Mutational analysis of a minibinder against an HxlR family transcriptional regulator

The target is an HxlR family transcriptional regulator from Actinomycetes.

Target sequence: MLPEHLDPDALLWDLHRRIVPENLPAAPTLVEFRFPEHGPRPYYLLARRPDVTVCDEDGGHPVALRIEADLDALTRYWLGEVGWSHLLRADLITLTGPSTLRRAFPTWFSGYLLAAKSA

Starting minibinder sequence: SIEREIEREVRRQVRRRLRRKGARLLSISFEFDREGNTIFVMVKFRYRKRDGTVRSNVLFLRIRDPRRRGFLARFRRLGSILIDLVLRAEN

All structures, and all effects of mutations on binding, are computed rather than measured.

1. N57D/V58N is predicted to bind worse than the starting design, which serves as the reference until a mutant improves on it. In the binder's third strand, Val58 rests against target Tyr43, while Asn57 has no stable partner. The mutant cannot be placed reliably on the target. A polar amide may suit the aromatic ring less well than valine, though the added charge could also contribute.

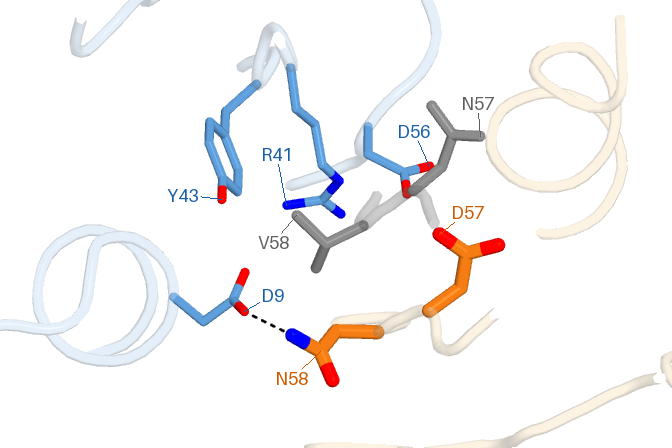
Close-up of N57D/V58N, with old side chains in gray, new ones in orange, and target Asp9, Arg41, Tyr43 and Asp56 in blue. The close-ups each come from a single predicted structure, whose polar contacts are dashed; the text goes by what most predictions agree on, which may be fewer bonds.

2. D33E/F60A is predicted to impair binding. Binder Asp33, in the first strand, touches target Trp13 and forms a salt bridge with Arg17, while Phe60, in the third, lies against target Leu12, Trp13 and His16. No dependable binding mode emerges. Removing the ring probably leaves this helical patch poorly covered, but the effect of the longer acid cannot be separated.

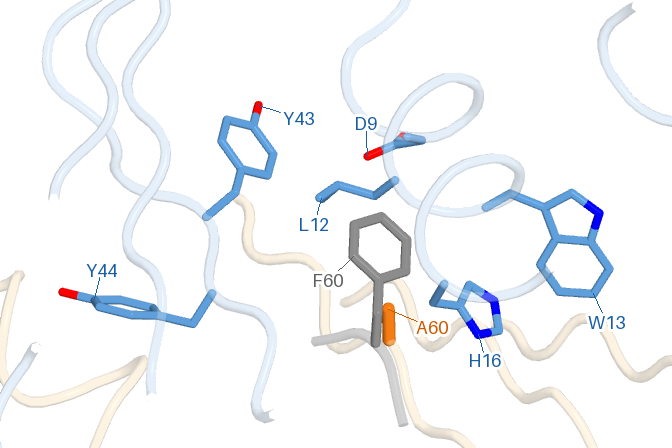
F60A with target Asp9, Leu12, Trp13, His16, Tyr43 and Tyr44.

3. Predicted affinity decreases with D33N/F40V/L85Y. The mutations neutralize the binder's partner for target Arg17, shrink second-strand Phe40, which covers target Trp13, His16 and Arg17, and enlarge second-helix Leu85, which meets target Leu30. The mutant's placement is uncertain, so lost charge pairing, reduced packing and crowding all remain possible causes.

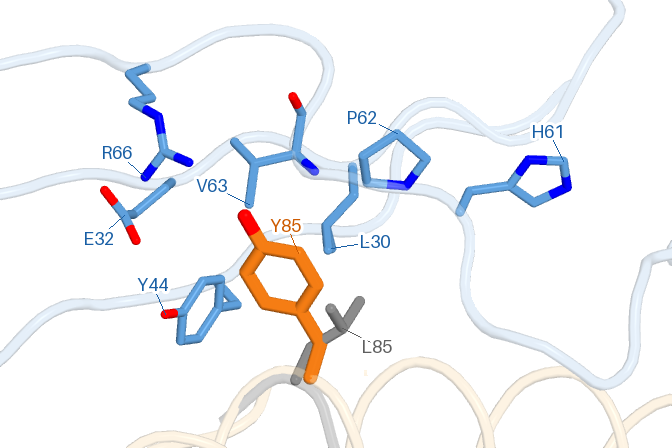
L85Y superimposed on the reference pose, with target residues including Leu30, Tyr44 and His61.

4. L78E/S80A/D84K is predicted to improve binding and becomes the reference. All three positions lie in the binder's second helix. Leu78 lay against target Leu46 and Arg48, and its replacement, glutamate, forms a salt bridge with that arginine. Binder Lys84 pairs with target Asp56, whereas Asp84 had no lasting contact, and position 80 has none before or after. Better charge complementarity is the likely explanation, although no mutation is tested alone.

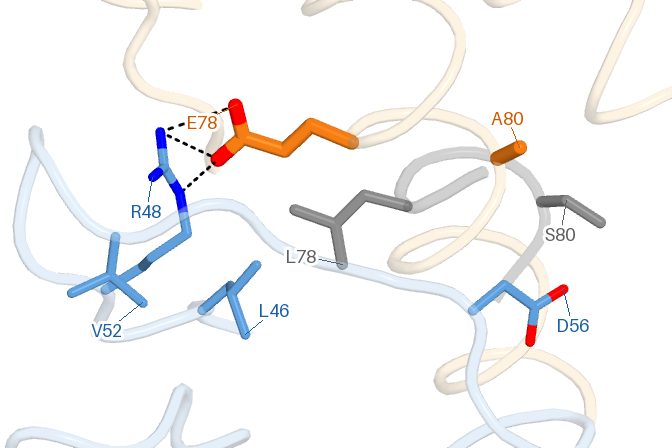
L78E and S80A with target Leu46, Arg48, Val52 and Asp56.

5. M42I/F60L/V86F is predicted to be strongly deleterious. In the reference, binder Met42, on the second strand, contacts target Asp9 and Trp13, and Val86, on the second helix, contacts target Tyr44. Binder Phe60 meets target Leu12, Trp13, His16 and Tyr43 and shares a backbone hydrogen bond with Tyr44. The mutant yields no trustworthy complex. Since every replacement is hydrophobic, shape appears to matter at one or more of these sites.

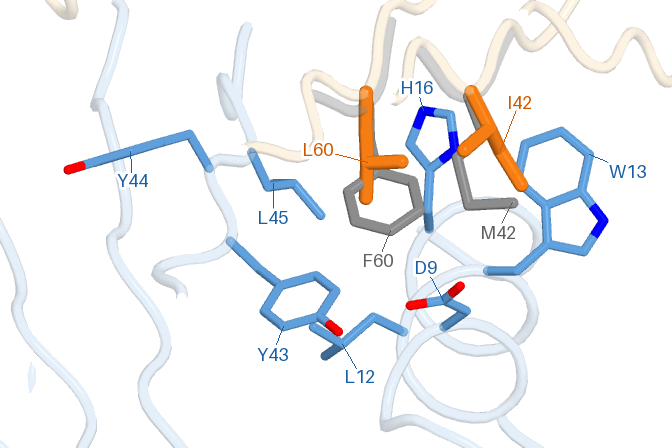
M42I and F60L overlaid on the reference pose, with target residues including Asp9, Leu12, Trp13 and His16.

6. With F60V/L85H/R88Q, the modelled interface deteriorates sharply. Besides losing the Phe60 ring, the binder gives up Leu85, which touches target Leu30, Gly60 and His61, and nearby Arg88, which donates a hydrogen bond to the backbone of target Gly59. The new contacts cannot be assigned with confidence. Valine may be too small to replace phenylalanine, but the helix mutations may share responsibility.

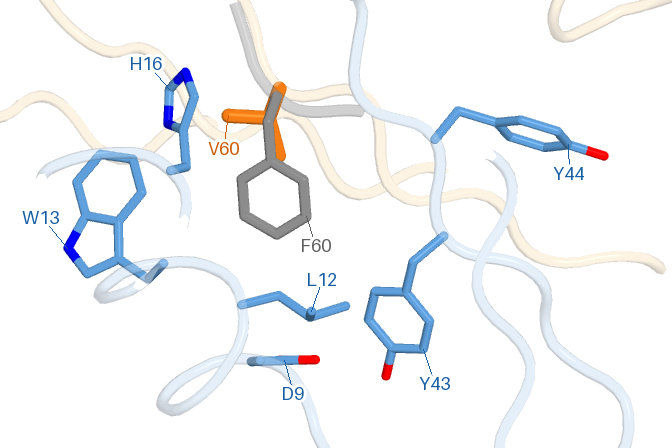
F60V placed on the reference pose, with target residues including Leu12, Trp13, His16 and Tyr43.

7. K44N/R62S is predicted to bind worse. Binder Lys44, in the second strand, forms a salt bridge with target Asp9, whereas the shorter, neutral asparagine finds no steady partner. In the third strand, Arg62 lay against target Ile19, and serine meets target His16 instead. The binder shifts, and its Val86 leaves target Tyr44. Losing the reach or charge of either long side chain could account for this.

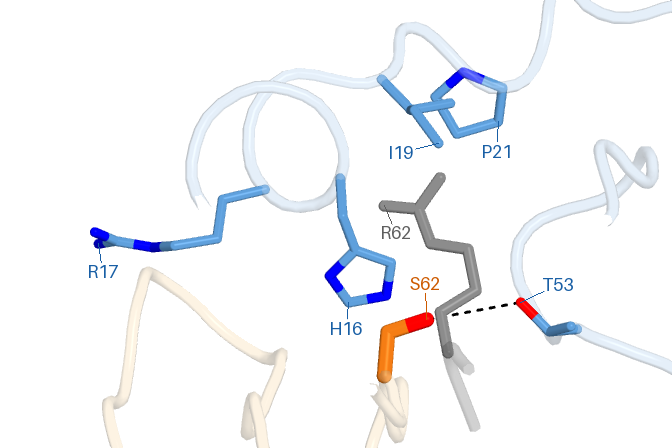
R62S with target His16, Arg17, Ile19, Pro21 and Thr53.

8. D33I/F40V/R62Y is predicted to impair binding severely. The binder loses the acid that pairs with target Arg17, the ring that covers target Trp13, His16 and Arg17, and the arginine beside target Ile19. No reliable arrangement is found. As in mutant 3, changing binder Asp33 and Phe40 together may loosen the hold on the target helix, though neither is isolated.

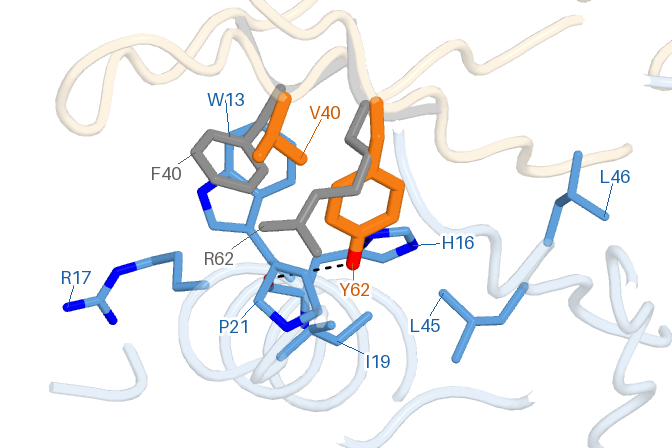
F40V and R62Y with target residues including Trp13, His16, Arg17 and Ile19.

9. V58I/K84D is predicted to be neutral and is not retained. Binder Ile58 keeps the contact with target Tyr43 and reaches Asp9, but lacks valine's contact with Arg41 and backbone bond to Tyr44. Binder Asp84 forfeits the salt bridge to target Asp56, while binder Arg62 gains a hydrogen bond to the backbone of target Ile19. Unless these effects offset each other, the Lys84 bridge contributes little, which points tentatively to Glu78 in mutant 4.

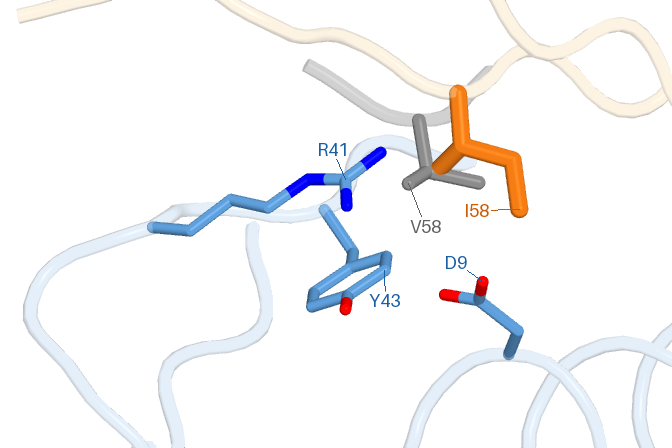
V58I with target Asp9, Arg41 and Tyr43.

10. Predicted affinity increases greatly with K44R, which is carried forward. Arginine preserves the salt bridge to target Asp9, and its flat guanidinium group may engage the carboxylate with better geometry than lysine's amine. New contacts also appear elsewhere: binder Asp33, Phe60 and Leu85 settle against target Arg17, Leu45 and Tyr44, respectively. The gain belongs to this one mutation and may partly reflect better seating of the whole binder.

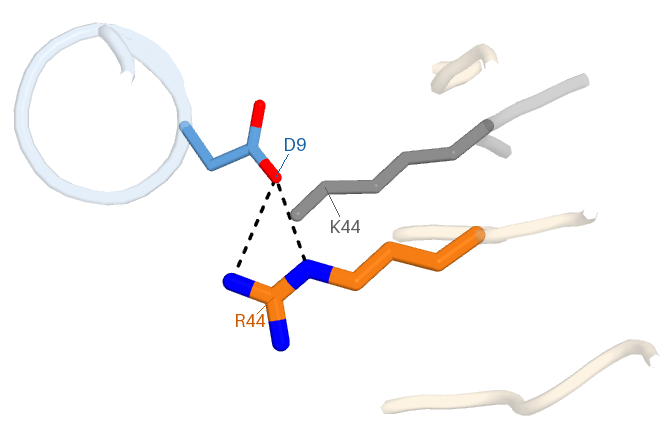
K44R with target Asp9.

11. M42W is predicted to bind far worse than the new reference. Binder Met42 lies against target Trp13, and with tryptophan in its place no credible complex is obtained. A flexible methionine can adapt to the target's ring, whereas a rigid indole probably needs more room than this site offers.

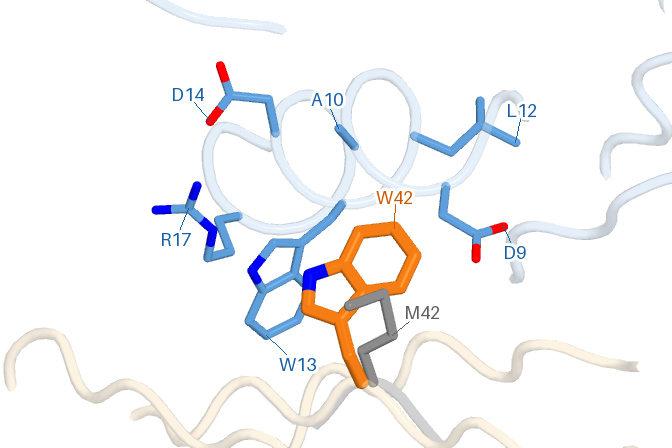
M42W superimposed on the reference pose, with target residues including Asp9, Trp13 and Arg17.

12. F60Y is predicted to be highly deleterious. The tyrosine still contacts target Leu12, Trp13 and His16, exchanges Leu45 for Tyr43, and makes hydrogen bonds with the backbones of Asp9 and Tyr44. Binder Glu35 gains a salt bridge to target Arg17, but binder Asp33 and Val58 lose packing against target Arg17 and Asp9, respectively, and binder Ser56 loses its backbone bond to target Arg41. The contacts alone do not explain so large a penalty; burying the hydroxyl may be costly.

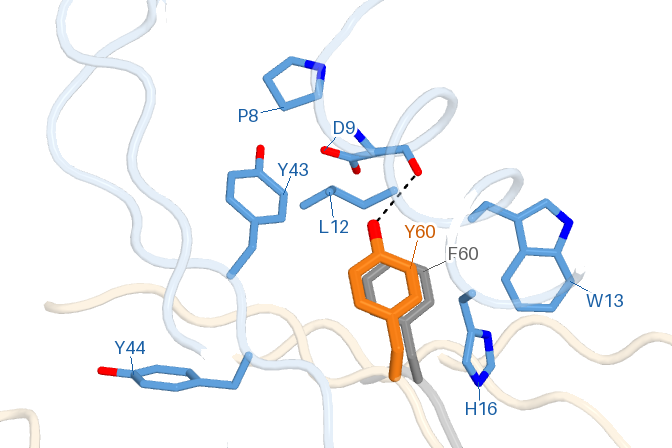
F60Y with target residues including Asp9, Leu12, Trp13, His16 and Tyr44.

13. The modelled interface deteriorates with V58I/L85A. Binder Ile58 retains target Asp9 and Tyr43 and adds Cys55 and Asp56, while Ala85 touches target His61 in place of Leu30 and Tyr44. The binder moves, gaining polar contacts with target Arg17 and Glu57, but its Asp33 no longer packs against target Trp13 and Arg17, nor its Phe60 against target Leu45. The new contacts apparently fail to compensate for the displacement.

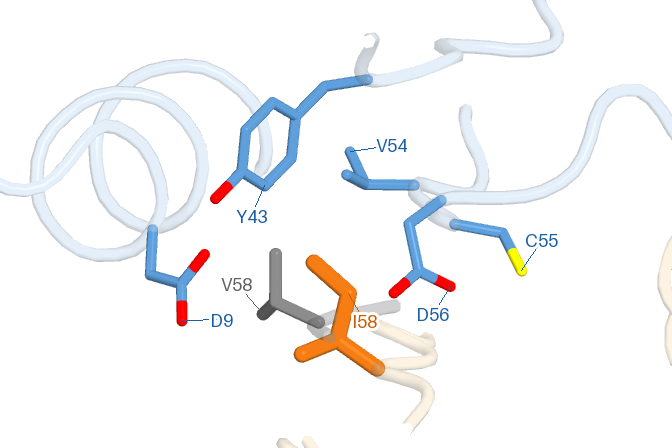
V58I with target Asp9, Tyr43, Val54, Cys55 and Asp56.

14. L61I/E78D/A80S greatly decreases predicted affinity. The backbone of binder Leu61, in the third strand, forms a hydrogen bond with target His16, which isoleucine only grazes. Binder Asp78 loses glutamate's contacts with target Leu46 and Arg48, and Ser80 loses a marginal one with target Asp56. The binder shifts, bringing Leu85 onto target Leu46 but drawing Asp33 off target Trp13 and Val58 off target Asp9 and Tyr43. Both the shorter acid and the β-branched strand residue are plausible causes.

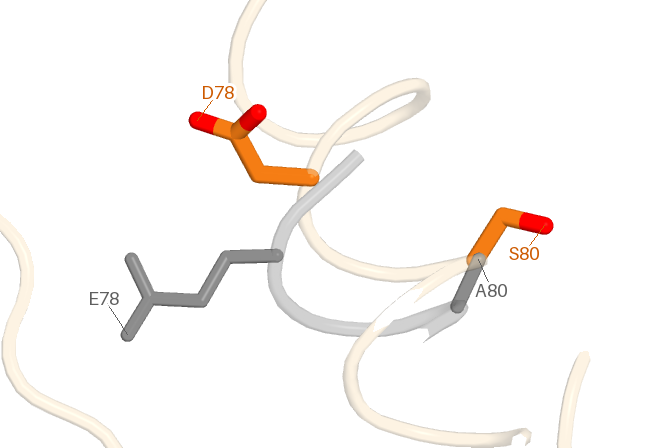
E78D and A80S, with the old binder overlaid on the new pose and no target residue near enough to draw.

15. F40W/R44Y/L85W is predicted to bind much worse. Larger rings replace binder Phe40, against target Trp13, His16 and Arg17, and binder Leu85, against target Leu30 and Tyr44. Tyrosine at binder position 44 also removes the charge facing target Asp9. With no well-defined complex to inspect, crowding and the loss of that salt bridge remain inferences.

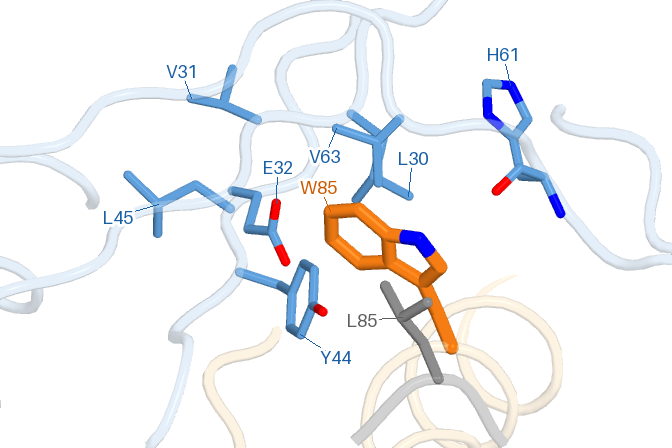
L85W laid over the reference pose, with target residues including Leu30, Tyr44, His61 and Val63.

16. S56Y/L61F is predicted to impair binding markedly. In the binder's third strand, Ser56 made a backbone hydrogen bond to target Arg41; tyrosine instead lies against that residue and bonds to target Asp9. Binder Phe61 loses the backbone bond to target His16 and scarcely reaches it. Binder Arg62 gains a bond to the backbone of target Ile19, while binder Glu78 and Ala89 lose packing with target Leu46 and Pro42, respectively. This mutant alone cannot apportion the loss.

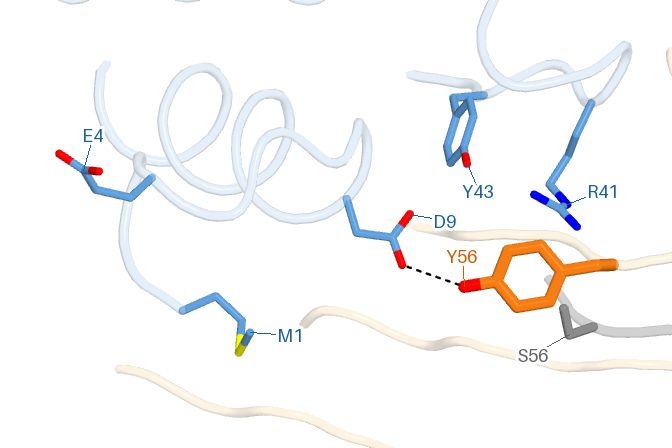
S56Y with target Met1, Glu4, Asp9, Arg41 and Tyr43.

17. S56Y alone leaves predicted affinity essentially unchanged, and the reference stands. The tyrosine contacts target Asp9 and Arg41, forms a hydrogen bond with the former and keeps the backbone bond to the latter. Its neutrality implicates L61F in the preceding loss. Both replacements of binder Leu61 coincide with loss of the bond to target His16, suggesting that leucine helps position the strand.

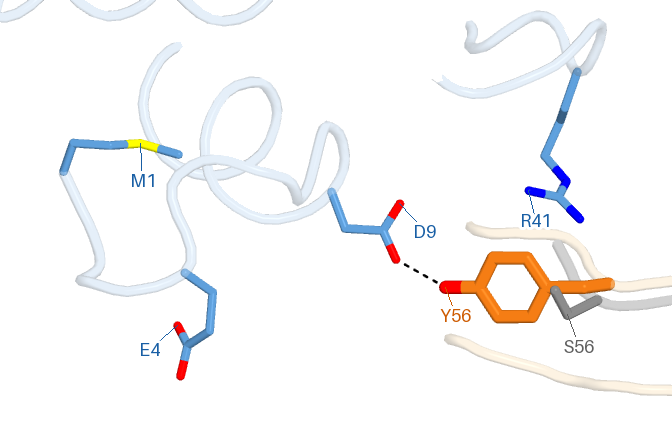
S56Y with target Met1, Glu4, Asp9 and Arg41.

18. E31F/L85A is predicted to be beneficial and becomes the reference. In the binder's first strand, Glu31 hardly reached target Trp13, whereas phenylalanine packs against it. Binder Ala85 releases target Leu30 but keeps Tyr44. Binder Glu35 gains a salt bridge to target Arg17, and binder Ala80 and Leu82 meet target Asp56 and Tyr44, respectively. Aromatic cover for the tryptophan is a likely contributor, since L85A also appeared in the unfavorable mutant 13, but neither mutation is tested alone.

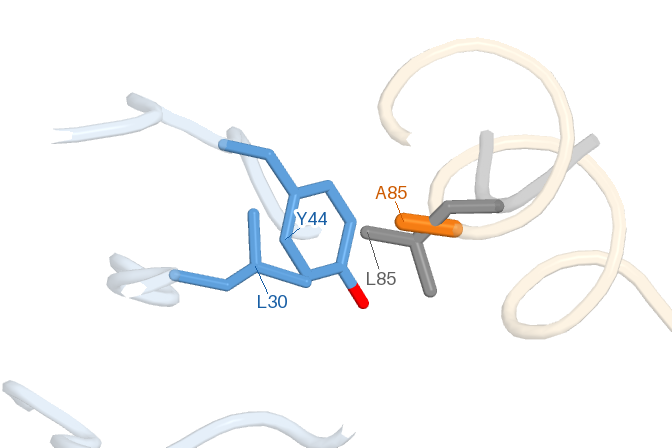
L85A with target Leu30 and Tyr44.

The best design overall is mutant 18, which carries E31F/K44R/L78E/S80A/D84K/L85A. It is predicted to bind far better than the starting design, and its interface is modelled with confidence.

Final sequence: SIEREIEREVRRQVRRRLRRKGARLLSISFFFDREGNTIFVMVRFRYRKRDGTVRSNVLFLRIRDPRRRGFLARFRREGAILIKAVLRAEN

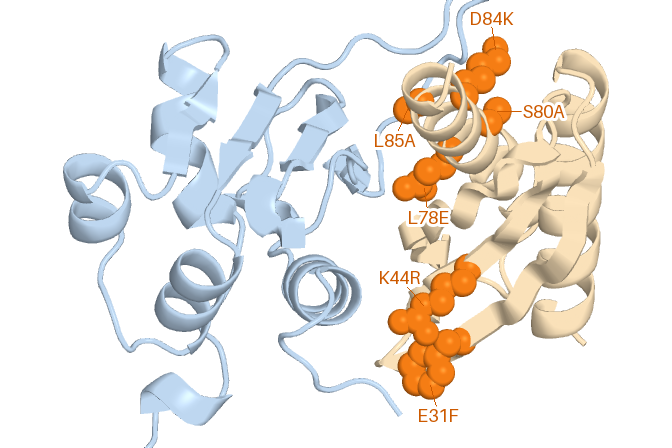
The whole final complex, with the target in pale blue, the binder in pale orange and side chains that differ from the start as orange spheres.

Against the target helix, the predictions favor a closely fitted hydrophobic surface bordered by complementary charges. Binder Phe31, Phe40, Met42 and Phe60 surround target Trp13, and binder Asp33 and Glu35 pair with target Arg17. Arginine at binder position 44, facing target Asp9, gives the clearest single gain. The binder's third strand appears best served by a small aliphatic residue at 58, beside target Tyr43, and leucine at 61, where the backbone bonds to target His16.

On the binder's second helix, the evidence comes from combined mutations. It favors glutamate at 78, opposite target Arg48, and aliphatic residues at 82, 85, 86 and 89 around target Tyr44, while the charge at binder position 84 seems less important.

The predictions most clearly disfavor tryptophan at binder position 42 and tyrosine at 60. With less certainty, they argue against shrinking the binder's Phe40 or Phe60, replacing Leu61, removing the charge at 33 or 44, and placing a ring at 85. Added contacts do not by themselves raise predicted affinity, particularly when the binder gives up its packing around target Trp13 to make them.